Student: One serine stands out on our target, a bacterial anti-sigma factor antagonist: it begins a helix and faces directly onto our 78-residue minibinder.

Here is the target: MDIKLHEKQGYYVVYLKGSLDMYTSVELKSQTDSIPLKTGEKVILQLNDVSYIDSSGIGVLIKIVNAVQAQSGTVHLTGIKPMIEKIFKVAGLMNFFSFITEDEFKTKYPV

Here is the starting binder: HNSDEELEERVEELIRRFDRFMDDIEEQSDDSADELMNAFIDLMFELSDGDSEAAERFARLLQRLLPKLIRIIKRLDQ

Folding the sequences together gives this model.
Amino acid sequence: MDIKLHEKQGYYVVYLKGSLDMYTSVELKSQTDSIPLKTGEKVILQLNDVSYIDSSGIGVLIKIVNAVQAQSGTVHLTGIKPMIEKIFKVAGLMNFFSFITEDEFKTKYPV
Amino acid sequence: HNSDEELEERVEELIRRFDRFMDDIEEQSDDSADELMNAFIDLMFELSDGDSEAAERFARLLQRLLPKLIRIIKRLDQ
């Protein structure tokens, strides 16, 4: 898994490429935990290049959202593939996660 | 053939596991909380492969656990 973190003004963008599984989830959580997040700041997870996700991967996304919210930040997900979106819908997680469109991402969170 | 009934039983048992976990949350380990969360997500994956009315019904039952799951995750961050 390749993880690229970009620090911007008032937000961070995290690009993920590859598989999000039990091994790569540890690396992702470590990266997001190291973000010096201030109140009101946002973390954007760009998932367009995530080709595979399993239960450990979804679990870590839930933990990341909770950790960022505990620091008074917000997580946005974008680029989610249809197969992954279906999994979130089944569990009712669409309301737990905050999704933005690719157009909103390009407009509001330029890298 | 009996997979729908078996799947419903697994969902109902998971609901009971969450209730028992919450009743005794102060004595639960972080490992047991992780196991419960993974069981929820594993079942979510299995239901997402289904396209039947039964799968949709079971998914609605599973969704009842989401508030409890969030409370468990918040405990893990303490």

Tutor: Every structure and binding effect we discuss is computed, not measured. Each mutant is compared with the template, the best design so far, and substitutions are always in the binder.

Student: Binder D34, in helix 2, forms a salt bridge with target K63. Does D34Y help or hurt?

Tutor: It is predicted to hurt. No reliable bound arrangement emerges, but tyrosine lacks the negative charge that pairs with lysine, a plausible cause.

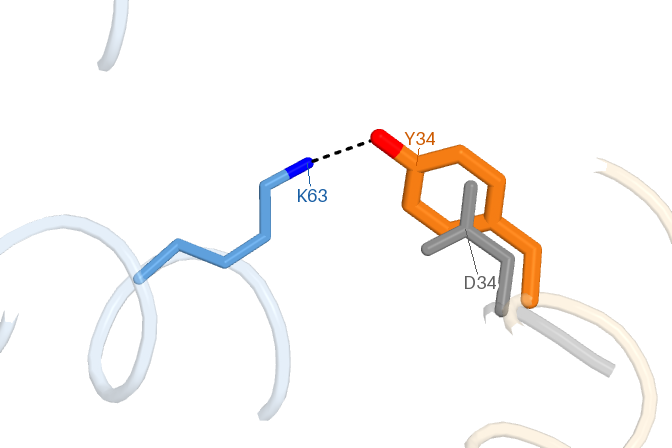
D34Y beside target K63, with the old side chain gray, the new one orange and target residues blue. The close-ups each come from a single predicted structure, whose polar contacts are dashed; a bond that most other predictions lack is treated as absent in the text.

Student: In helix 2, M37 touches target G59 and K63, I41 touches S55 and I58, and F45 touches D54, S55, I58 and I87. Is M37S+I41T+F45Q a gain, a loss or neutral?

Tutor: A predicted loss, with the binder's placement uncertain. Polar side chains probably strip away hydrophobic packing, though no single substitution can be blamed.

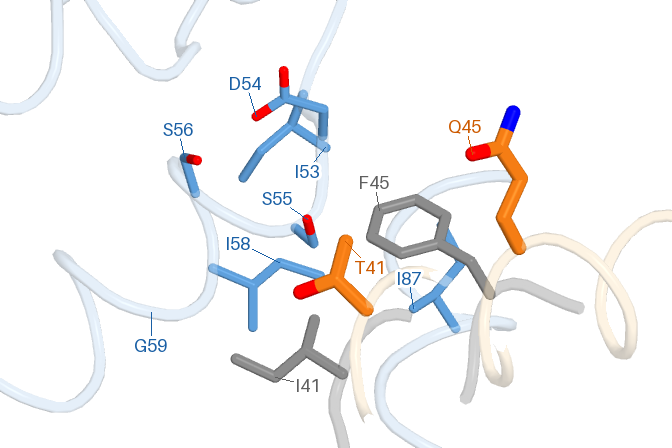
F45Q and I41T laid onto the template's pose, near target D54, S55, I58 and I87.

Student: I41Q+D42N+Q63W changes I41 again, plus D42, which hydrogen-bonds to target S55, and helix 3's Q63, which hydrogen-bonds to the target's V90 backbone and touches A91 and G92. A stronger or weaker candidate?

Tutor: Weaker, the prediction suggests, and its contacts are unresolved. Lost packing, altered hydrogen bonds or tryptophan's bulk could each contribute.

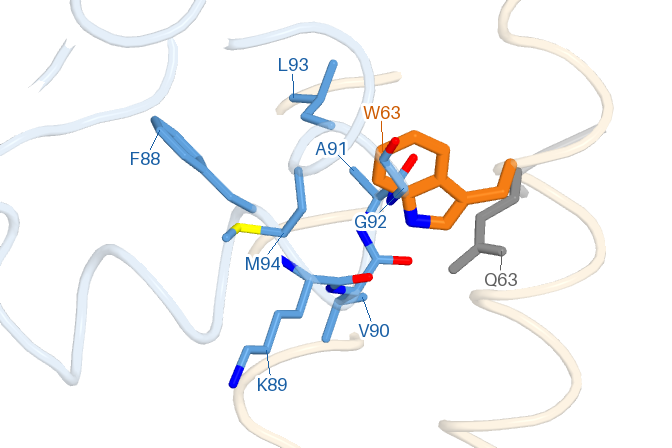
Q63W laid onto the template's pose, near target V90, A91 and G92.

Student: Does I41R alone, at that contact with target S55 and I58, help or hurt?

Tutor: It hurts predicted binding and leaves no dependable pose. A long, charged side chain probably fits poorly against the target's nonpolar I58.

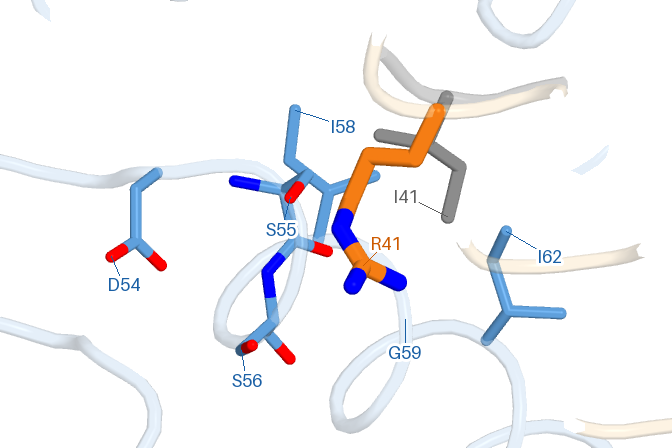
I41R laid onto the template's pose, near target S55, I58 and I62.

Student: How would you label I41L, at the same spot: gain, loss or neutral?

Tutor: A predicted gain, and it becomes the template. Leucine still touches target S55 and I58. Binder M37 moves from target G59 and K63 to I62, binder I70 and K74 gain target I62 and N66 respectively, and binder F45 leaves target I58. Leucine's different branching may let the helices settle better.

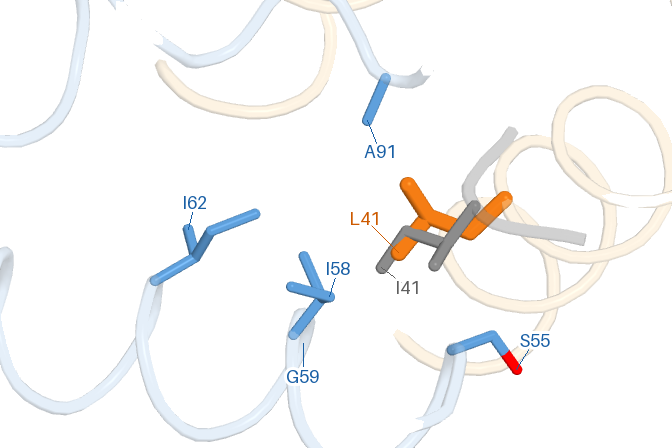
I41L with target S55, I58 and I62.

Student: Would L41V, facing target S55 and I58, be stronger or weaker?

Tutor: Weaker, by prediction, with no trustworthy pose. Valine is hydrophobic too, but perhaps too short to fill the space.

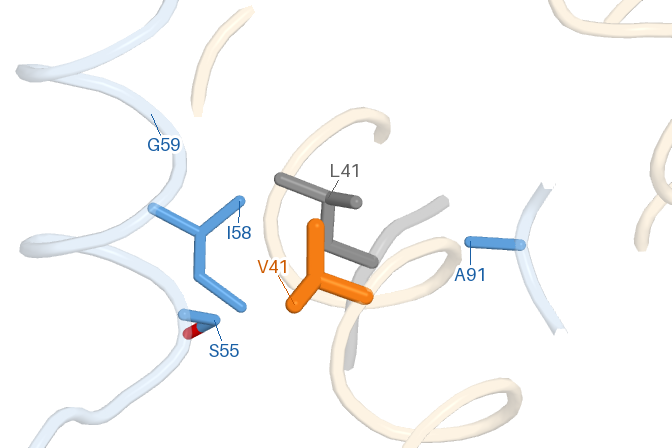
L41V with target S55 and I58.

Student: In helix 2, N38 grazes target S55 and S56, and M44 rests on A91. Binder Q63 still bonds to the target's V90 backbone. Does N38H+M44W+Q63M help or hurt?

Tutor: It is predicted to hurt badly, and the binder cannot be placed with confidence. Tryptophan may crowd the interface, and methionine cannot replace glutamine's hydrogen bond, but their effects are entangled.

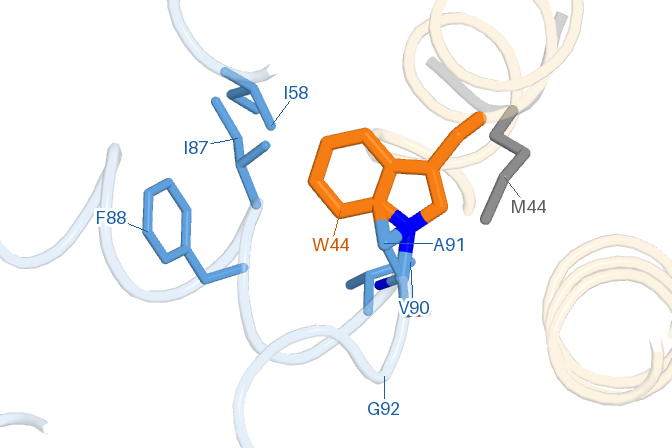
M44W with target I87, V90 and A91.

Student: S48, in helix 2, lies against target V90. Is S48A a gain, a loss or neutral?

Tutor: Neutral in the prediction, so the template keeps serine. Alanine touches target V90 and I87 and makes a backbone hydrogen bond to K86, while contacts elsewhere reshuffle. The hydroxyl seems dispensable.

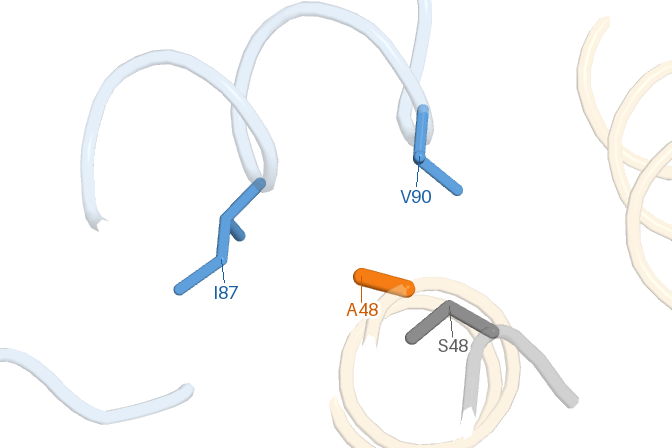
S48A with target I87 and V90.

Student: In this template, D77 at the end of helix 3 forms a salt bridge with target K63. Would D77P be stronger or weaker?

Tutor: It is expected to be weaker, with no clear pose. Proline removes the charge and may distort the helix end; either could matter.

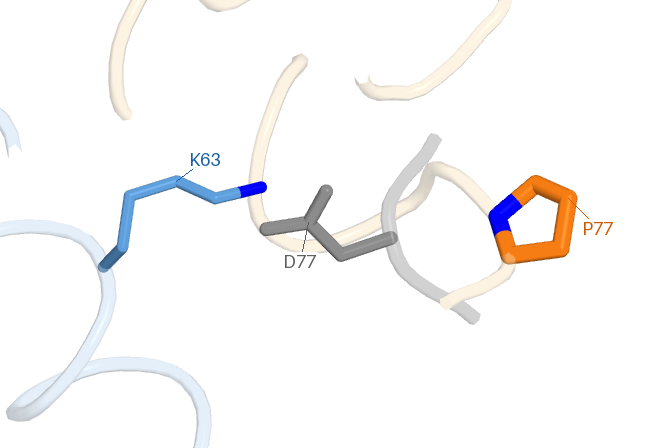
D77P with target K63.

Student: Binder M44 touches target A91. In helix 3, F58 has no lasting target contact, and I73 only brushes K63 and N66. Does M44I+F58L+I73M help or hurt?

Tutor: It is predicted to help greatly, and all three enter the template. I44 sits against target V90, M73 reaches target I62 and K63, and L58 stays off the interface. Better hydrophobic fit or better packing within the binder could explain it; none is tested alone.

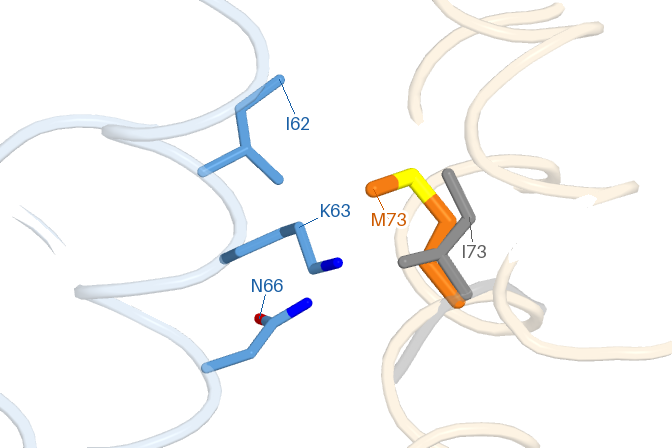
I73M with target I62, K63 and N66.

Student: Binder N38 skims target S55 and S56, while H1, at the chain's start, and F40, in helix 2, make no consistent contact. Gain, loss or neutral for H1S+N38L+F40I?

Tutor: A computed gain, making this the template. L38 now rests on target S55, although binder M73 loses target I62. Added packing around the serine may help, but the other substitutions could share the credit.

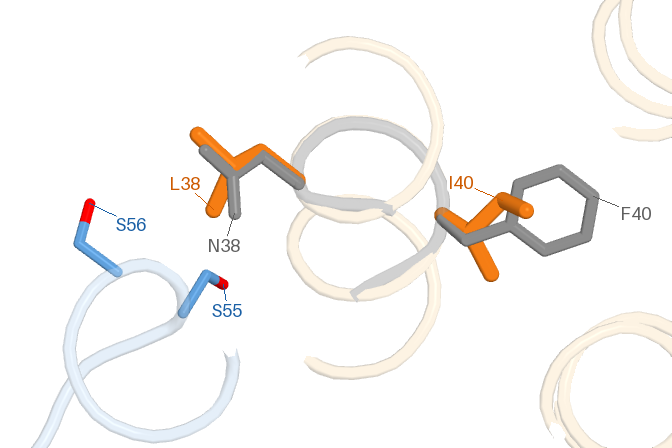
N38L and F40I with target S55 and S56.

Student: E8, in helix 1, lies away from the target. Would E8R be stronger or weaker?

Tutor: Much weaker, according to the prediction. R8 makes no steady contact either, yet the pose shifts: binder L38 loses target S55, and binder D42 loses its backbone hydrogen bond there, while other contacts form. The charge reversal may act indirectly, but local contacts don't explain it.

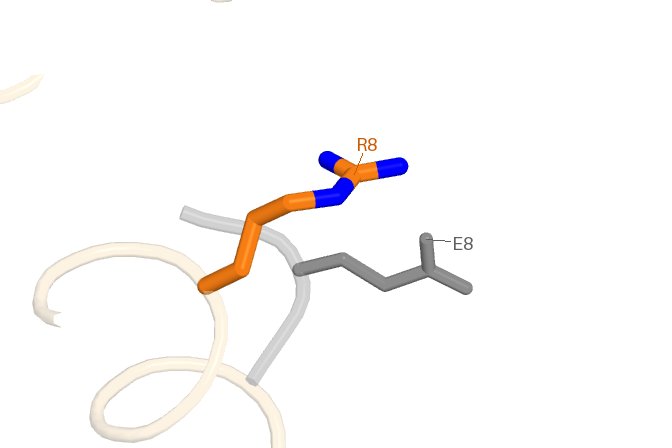
E8R, with no target residue near enough to draw.

Student: Binder D42 hydrogen-bonds to target S55. In helix 3, I70 touches target I62 and F96, and K74 touches N66 and hydrogen-bonds to Q69. Does D42K+I70V+K74R help or hurt?

Tutor: It hurts modelled binding greatly. In a shifted pose, K42 hardly reaches target S55, V70 meets target N66 instead, and R74 has no stable partner. Losing hydrogen bonds and hydrophobic packing together is the likely cost.

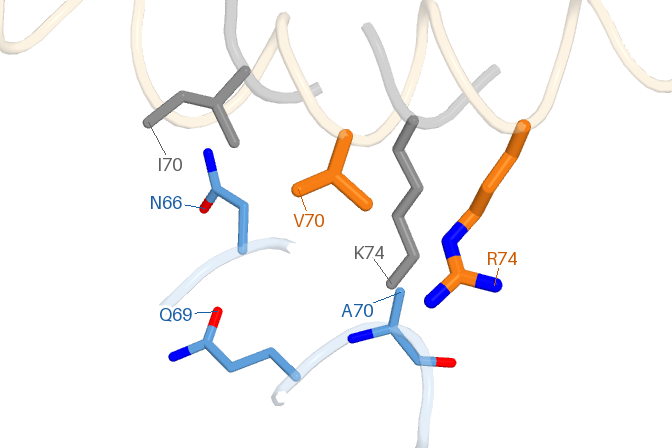
I70V and K74R near target N66 and Q69, with the template laid onto the new pose.

Student: Binder E27 sits in a loop without a regular target contact. Is E27L a gain, a loss or neutral?

Tutor: A predicted loss. L27 also stays clear of the target, so the contacts offer no explanation.

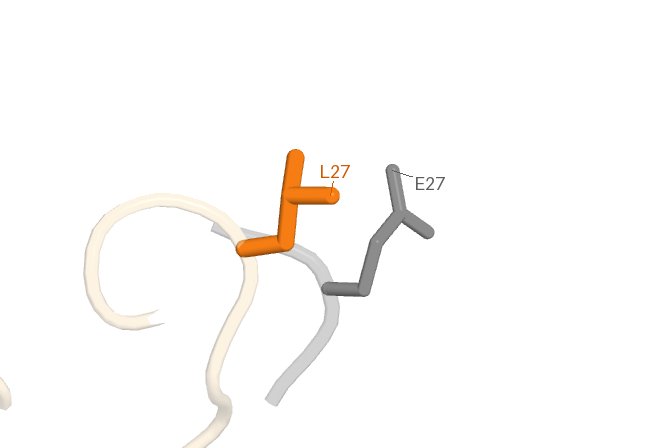
E27L, with no target residue close enough to show.

Student: Binder D34 pairs with target K63, L41 meets target S55 and I58, and helix 3's L66 meets target L93. Would D34N+L41F+L66I be stronger or weaker?

Tutor: Far weaker, as modelled. N34 touches target K63 without the salt bridge, which binder D30 takes up. F41 additionally reaches target I62, A91 and L93, but I66 scarcely meets L93. The ring may crowd its neighbours, though its effect isn't isolated. Touching more residues need not mean fitting better.

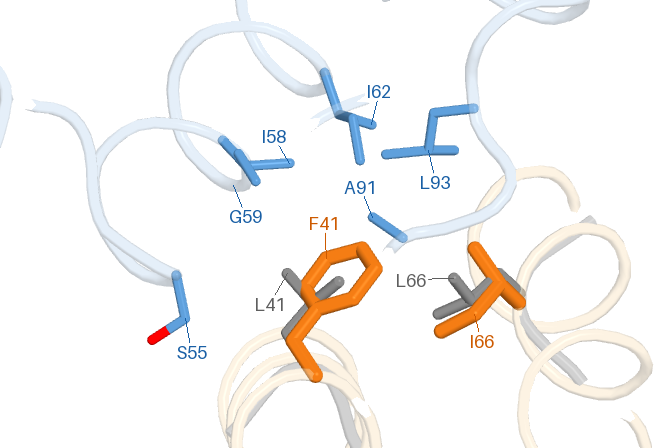
L41F and L66I with target S55, I58, I62, A91 and L93.

Student: Binder D42 bonds to target S55, while binder S48 touches target V90 and Q63 bonds to that valine's backbone. Does D42G+S48E+Q63L help or hurt?

Tutor: It is predicted to hurt severely. G42 only grazes target S55, E48 still touches V90, and L63 keeps just A91. Binder L38 and L66 also lose their packing. The missing hydrogen bonds probably matter, and glycine may loosen the helix.

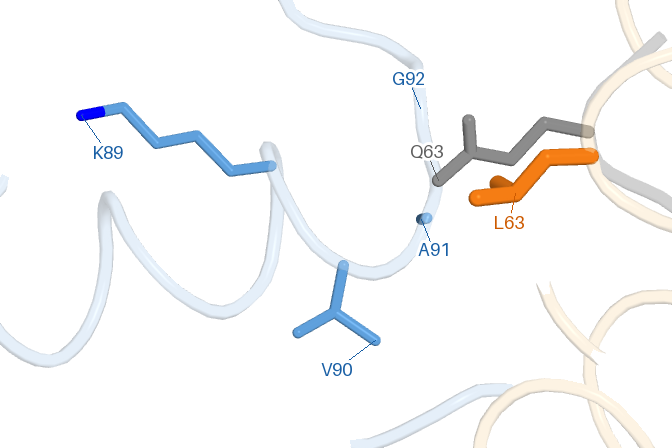
Q63L with target V90, A91 and G92.

Student: Which design comes out best overall?

Tutor: The one carrying H1S+N38L+F40I+I41L+M44I+F58L+I73M. It is predicted to be far better than the start, with a confidently modelled interface.

Its sequence is: SNSDEELEERVEELIRRFDRFMDDIEEQSDDSADELMLAILDLIFELSDGDSEAAERLARLLQRLLPKLIRIMKRLDQ

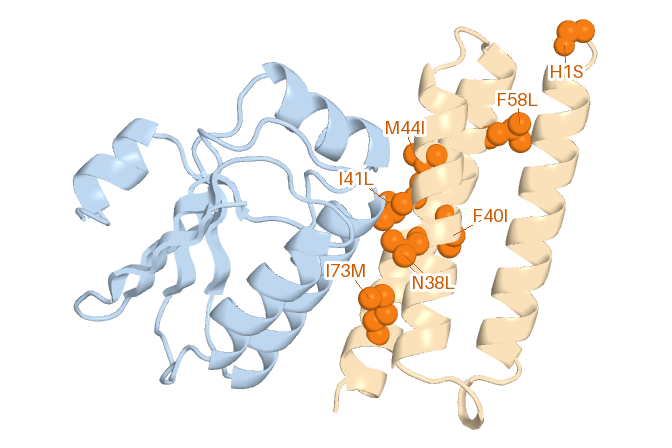
The final complex, with the target pale blue, the binder pale orange and side chains that differ from the start as orange spheres.

Student: So what does this target want from a binder?

Tutor: The predictions favor a hydrophobic face on helices 2 and 3. The clearest preference is leucine at binder position 41, against target S55 and I58, ahead of isoleucine, valine and arginine. Around it, binder L38 covers target S55, I44 and F45 cover the target's I87, V90 and A91 patch, and M37, L66 and I70 cover target I62, L93 and F96.

They also favor polar partners around that face: aspartate at 34 for target K63, aspartate at 42 for S55, glutamine at 63 for the V90 backbone, and lysine at 74 for Q69, though the last three change only in combinations. Serine or alanine suits binder position 48.

They disfavor making the hydrophobic face polar, removing those polar partners, and proline at 77. Large aromatics at 41, 44 or 63 appear only in losing combinations, and E8R and E27L caution that even binder positions away from the target are not free to change.